# Side-chain substitutions in a minibinder against a putative D-xylose utilization operon transcriptional repressor

The target was a putative D-xylose utilization operon transcriptional repressor.

Target sequence: MSAESKSQQAYRFVRERIDDGRYVPGYRLVLGQIARELDVSVVPVREAIRLLEAEGLVTYERNVGAQVALVKETEYLHTMQTLALVEGYATALASGSITPDQLRRAREVNERMRRTLDDFDPHRFTELNLEFHSILFESCPNPHVLDLVRRGWNRMKVLRDSSFSFVPGRARESVAEHARIIELIEQGADELEIELAARRHRTATLDAVLAYQSEHKTPATDAASAPTTTEPAPEPGDAAAASASNLEATA

Starting binder sequence: GEMTGWEDYHAWLRQQIAGMRQVAADIEQELRELRAAGRPRDEADIPDLERKLRAVEFNIFDAQPALKQ

All structures and effects on binding described here were computed, and none was measured.

## 1. V56M/A66K

The takeaway for V56M/A66K was that predicted binding deteriorated sharply. In the starting design, V56 lay against target L70, and A66 against target S165 and F166. The longer side chains may have crowded these sites, but the variant could not be placed reliably, and neither substitution could be blamed alone.

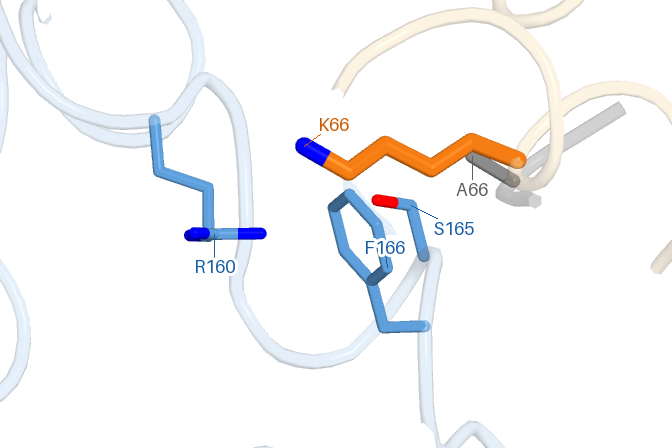
A66K near target R160, S165 and F166, with the old side chain gray, the new one orange and target residues blue. The close-ups each come from a single predicted structure, whose polar contacts are dashed; some don't hold up in repeat predictions, and the text doesn't count them.

## 2. V23M/N59S

According to the structural model, V23M/N59S greatly decreased binding. V23 had touched target G26, while N59 had rested on target L70 and V71 and hydrogen-bonded to the V71 backbone. No dependable complex emerged. Serine may have been too short for that bond, or methionine too large for its site.

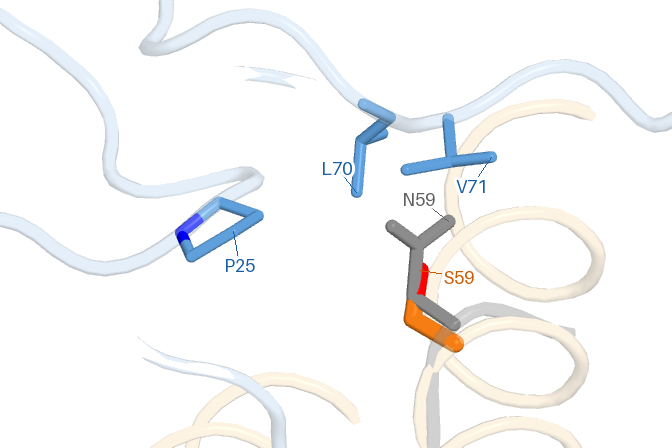
N59S beside target P25, L70 and V71.

## 3. R21N/A66Y

R21N/A66Y was predicted to leave the binder less able to bind. Position 21 made no lasting target contact in either form. Y66 kept alanine's contact with target S165 but lost F166, and binder Q69 slipped off target P168. The bulky ring may have displaced the end of the second helix.

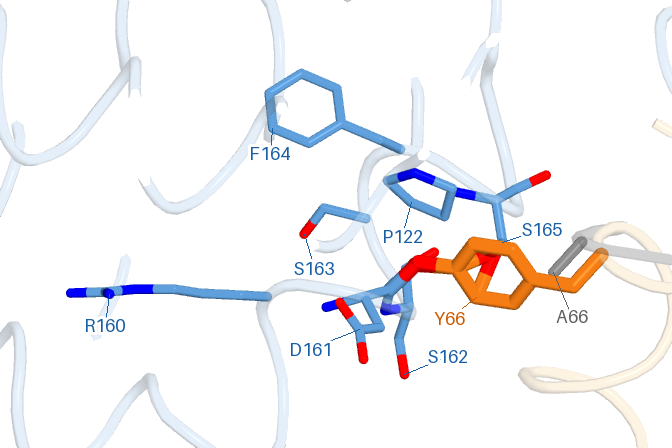
A66Y with target P122 and R160 through S165.

## 4. Y9I/L13F/I60L

The Y9I/L13F/I60L variant bound far worse in the prediction. Y9 had packed against target P122, D161 and S165, hydrogen-bonding to the serine, whereas L13 and I60 had no consistent target contacts. Losing the tyrosine's ring and hydroxyl was a plausible cause, though no substitution was isolated and the new geometry was uncertain.

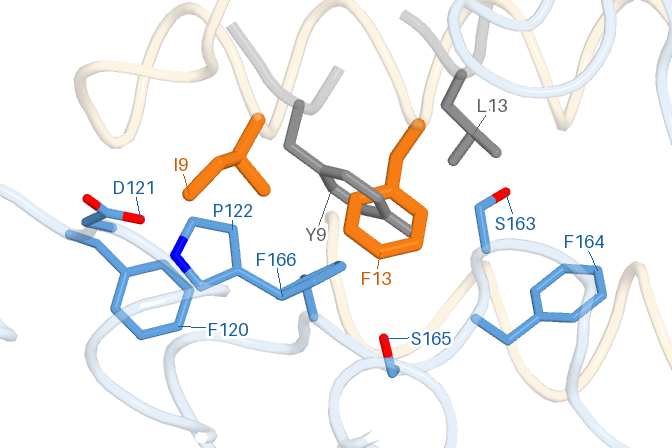
Y9I/L13F near target F120 through P122 and S163 through F166.

## 5. I60N

Once I60N was introduced, the modelled interaction weakened. I60 had not steadily touched the target, yet the variant lacked a well-defined placement, so contacts did not explain the loss. The isoleucine may have supported packing between the binder's own helices.

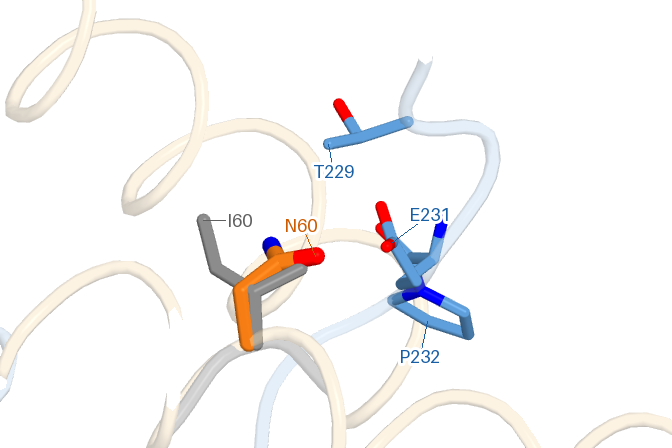
I60N with target T229, E231 and P232.

## 6. W12T/M20Y/R21S

The W12T/M20Y/R21S variant was predicted to associate far less readily than the incumbent, still the starting design. W12 had leaned on target D161, and M20 on target V24 and P25, while R21 had no regular partner. Shrinking one contact residue and enlarging another may have spoiled the first helix's fit, but no reliable structure showed this.

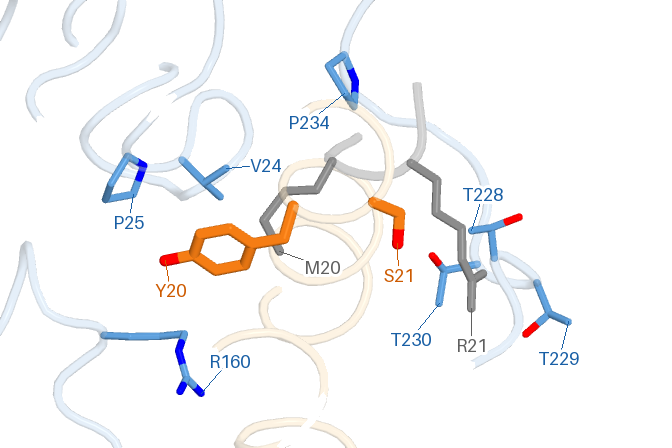
M20Y/R21S near target V24, P25 and R160.

## 7. Q16K

For Q16K, the verdict was a large improvement in predicted binding. Q16 had only grazed target G21, V24 and P25. Lysine packed against P25 and formed a salt bridge with target D161, suggesting that its length and positive charge both suited the site. The binder shifted, and its W12 gained a hydrogen bond to the backbone of target D20. This variant became the incumbent.

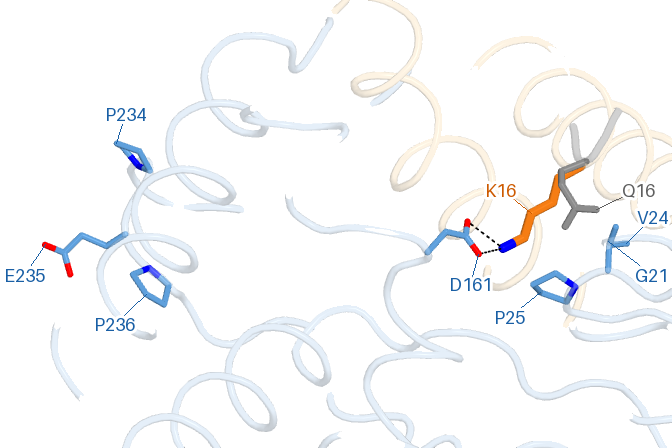
Q16K among target G21, V24, P25 and D161.

## 8. D45R/D48A

In the structural model, D45R/D48A increased binding. Both aspartates had hydrogen-bonded to target N63. R45 still packed there and bonded to its backbone, while A48 merely brushed target R62 through V64.

The contacts did not readily explain the gain: R45 sat near the like-charged target R28, binder W12 lost its new bond, and binder F58 left target V71. Shedding carboxylates that were costly to desolvate may have helped. Both substitutions were carried forward.

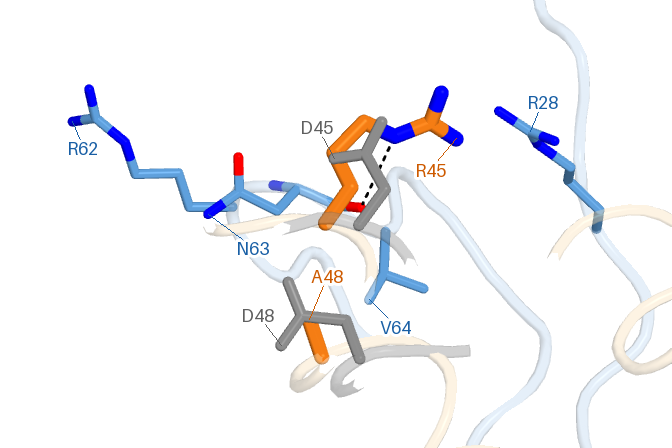
D45R/D48A beside target R28, R62, N63 and V64.

## 9. D62L

D62L was expected to leave the binder less able to hold the target. D62 had formed a salt bridge with target R160 and a hydrogen bond with target Q213; leucine instead met target V71 and Y76. As the binder shifted, its W6 gained target D121 but lost a backbone bond to F120 and packing against S165 and P168. In this pose, the new nonpolar contacts apparently did not cover the losses.

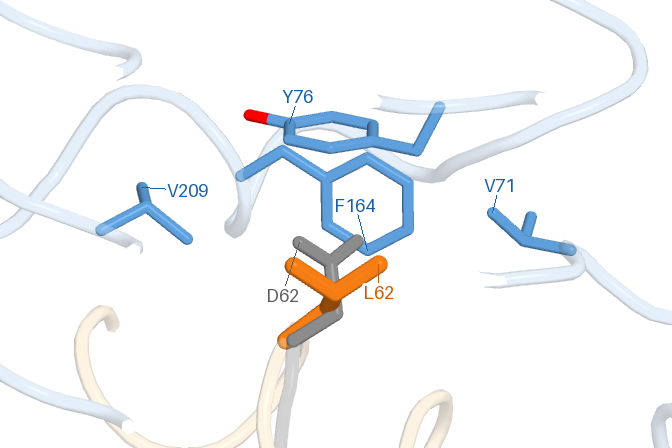
D62L among target V71, Y76, F164 and V209.

## 10. W12D/N59W/A63V

The W12D/N59W/A63V variant bound far worse, by the model's estimate. W12 had lain on target H123 and D161, N59 had bonded to the target V71 backbone, and A63 had skimmed target F166. With no trustworthy pose, repulsion between binder D12 and target D161 remained a conjecture, as did crowding by W59 or V63.

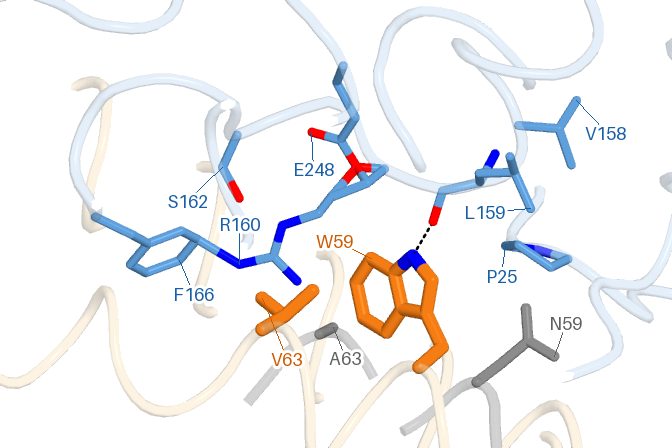
N59W/A63V near target P25, L159, R160 and F166.

## 11. K16Q/D62L

With K16Q/D62L in place, the predicted interaction persisted at about the same strength. The salt bridges to target D161 and R160 were both gone, and the binder adopted a different pose, with Q16 on target F164 and L62 on target V71 and Y76. Each residue had fared worse separately, so their value appeared to depend on the pose. The incumbent stayed.

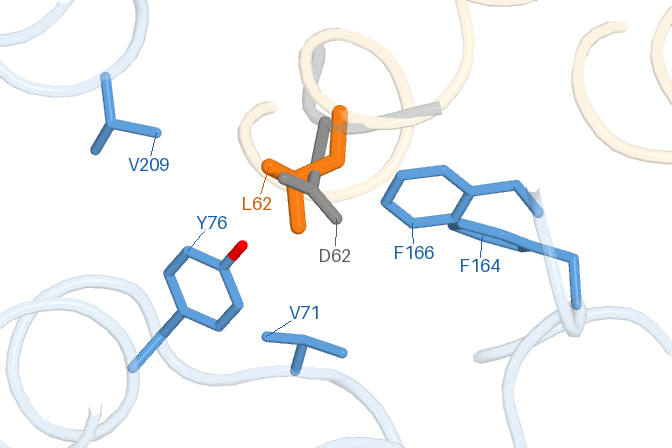
D62L with target V71, Y76, F164 and F166.

## 12. R54N/Q64M

The R54N/Q64M variant was computed to associate about as readily as the incumbent. Neither position engaged the target consistently before or after, which probably explained the tolerance. Binder W12 regained its bond to the target D20 backbone without evident benefit, and the pair was not kept.

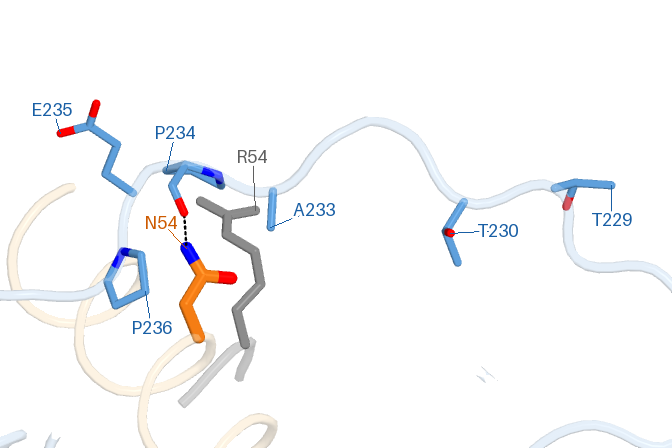
R54N with target T229, T230 and A233 through P236.

## 13. E30H/F61W

The upshot of E30H/F61W was that predicted binding held steady. H30 gave up glutamate's salt bridge with target R28. F61 had touched target K217, and the larger W61 spread across K217 through A220, bonding to the T218 backbone. Gain and loss may have cancelled, or both may have mattered little. Neither substitution was retained.

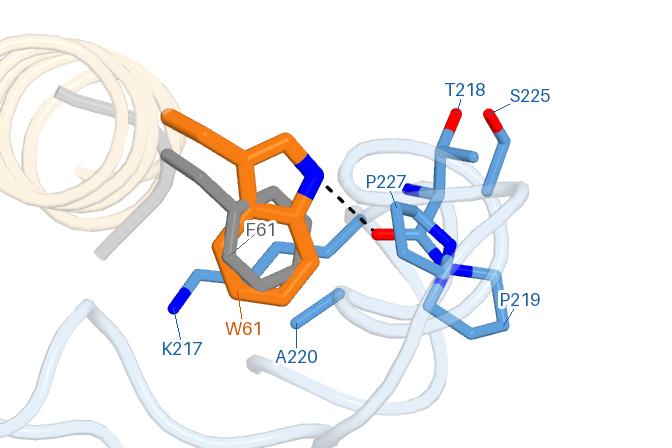
F61W beside target K217, T218, P219 and A220.

## 14. P65E

According to the model, P65E decreased binding. P65 had nestled against target F166 and Y212, its backbone hydrogen-bonded to the tyrosine. Glutamate kept the F166 contact and a bond to Y212 but no longer packed against the latter. In this pose, the aromatic pair seemed to prefer proline's compact, nonpolar ring.

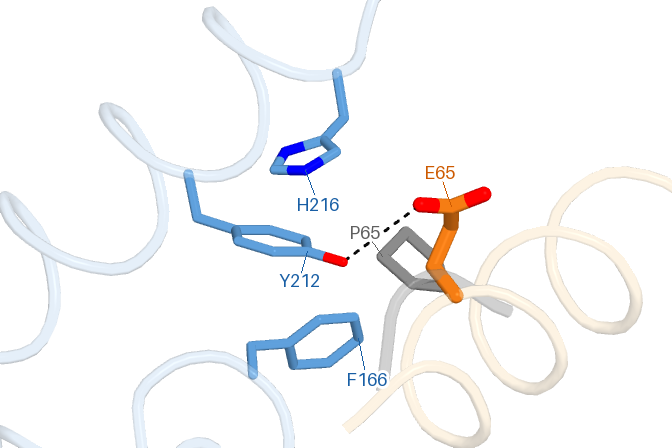
P65E near target F166, Y212 and H216.

## 15. F58I/K68H

F58I/K68H was predicted to leave the binder about as able to bind as before. I58 lost phenylalanine's contact with target E73, and position 68 remained at the fringe of target Y212. Binder D62 also lost its bonds to target R160 and Q213, suggesting that these were dispensable. The incumbent was unchanged.

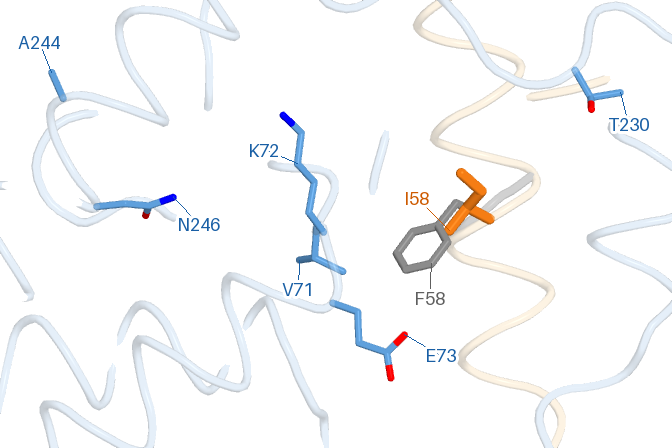
F58I beside target V71, K72 and E73.

## 16. G5S/K52Q/D62L

The G5S/K52Q/D62L variant bound worse, as modelled. S5 lost glycine's faint contact with target D119 through P122. Q52 kept lysine's contact with target V64 and bond to Q67, but not its bond to the G26 backbone. L62 traded aspartate's polar partners for target Y76, L159 and F166, plus a backbone bond to S162. Binder W6 lost the same contacts as with D62L alone, hinting at a shared cause.

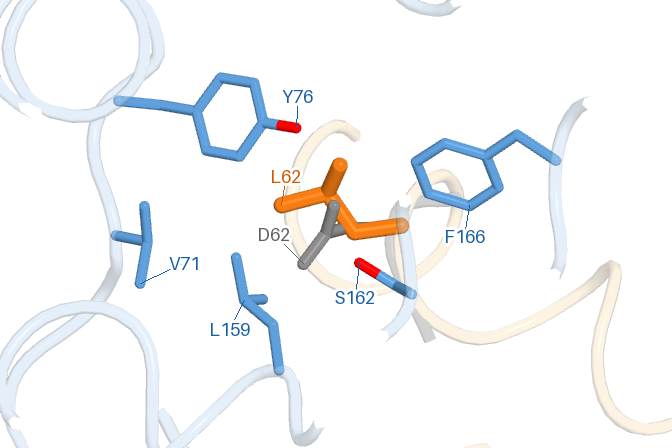
D62L among target V71, Y76, L159, S162 and F166.

## 17. K16Q/D62L/P65E

Once K16Q/D62L/P65E was introduced, the predicted interaction strengthened. The binder took a different pose, without the salt bridges to target D161 and R160. Q16 lay on target F164 and L62 on target V71 and F166, while position 65 moved from target F166 and Y212 to A208.

Only P65E separated this variant from the neutral K16Q/D62L, so a substitution that had hurt alone helped in this background. Replacing proline may have let the second helix settle better into the altered arrangement. The variant became the incumbent.

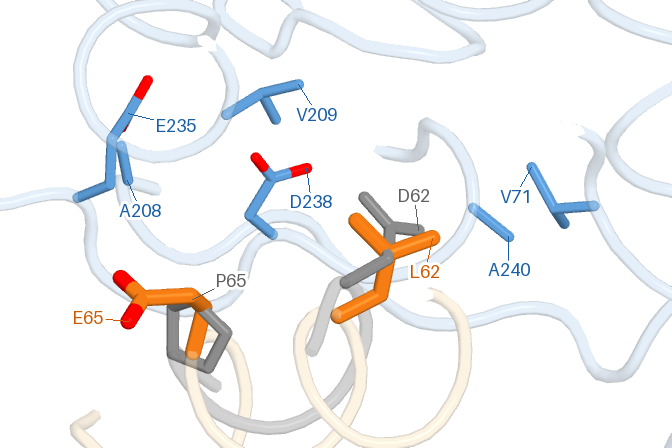
D62L/P65E near target V71, A208 and V209.

## 18. L13I/E65T/Q69K

The L13I/E65T/Q69K variant was predicted to associate about as readily as the new incumbent. Position 13 moved from target F166 to F164, and T65 exchanged packing on target A208 for a backbone bond with target G169. K69 lost glutamine's bonds to the backbone of target P168 and A171. Glutamate itself therefore seemed inessential at position 65. These substitutions were not adopted.

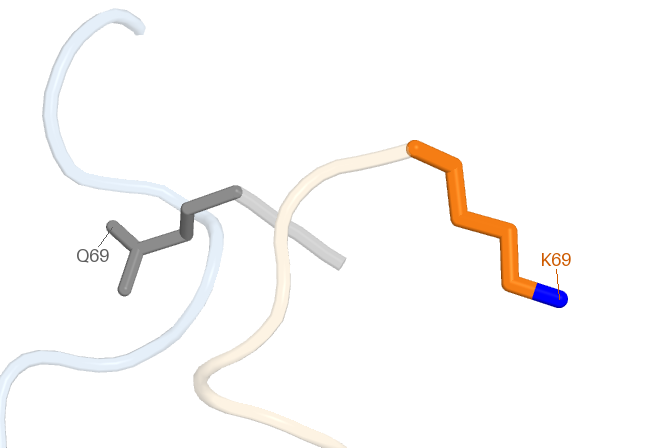
Q69K, with no target residue close enough to be drawn.

## What the target wants from a binder

The best design was variant 17, with far better predicted binding than the start and a confidently modelled interface. It carried D45R/D48A/D62L/P65E, position 16 having returned to glutamine.

Final binder sequence: GEMTGWEDYHAWLRQQIAGMRQVAADIEQELRELRAAGRPRDEARIPALERKLRAVEFNIFLAQEALKQ

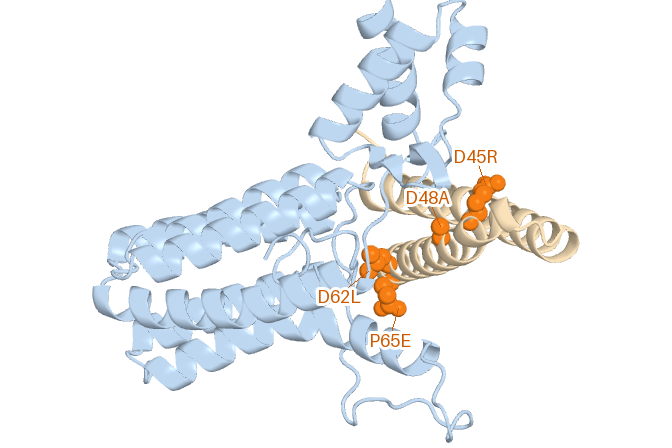
The whole final complex, with the target pale blue, the binder pale orange and side chains that differ from the start as orange spheres.

The predictions favored broad nonpolar packing secured by hydrogen bonds to the target backbone. On the binder's first helix, aromatic W6 and Y9 covered target F120, W12 and L13 met target F166, and flexible M20 spanned target V24, P25 and F164. On the second, aromatic F58 and F61 lay against target V209 and Y212, and aliphatic V56 and L62 against target L70 and V71. Polar K52 and N59 bonded to the backbone of target G26 and V71, and R45 with A48 outperformed two aspartates beside target N63.

Binder positions 16, 62 and 65 were best chosen together: lysine, aspartate and proline suited one pose, while glutamine, leucine and glutamate suited the better-ranked one. The predictions disfavored asparagine at 60 and, on evidence from combined substitutions in the earlier poses only, bulky residues at 66, loss of the aromatics at 9 and 12, and replacement of N59.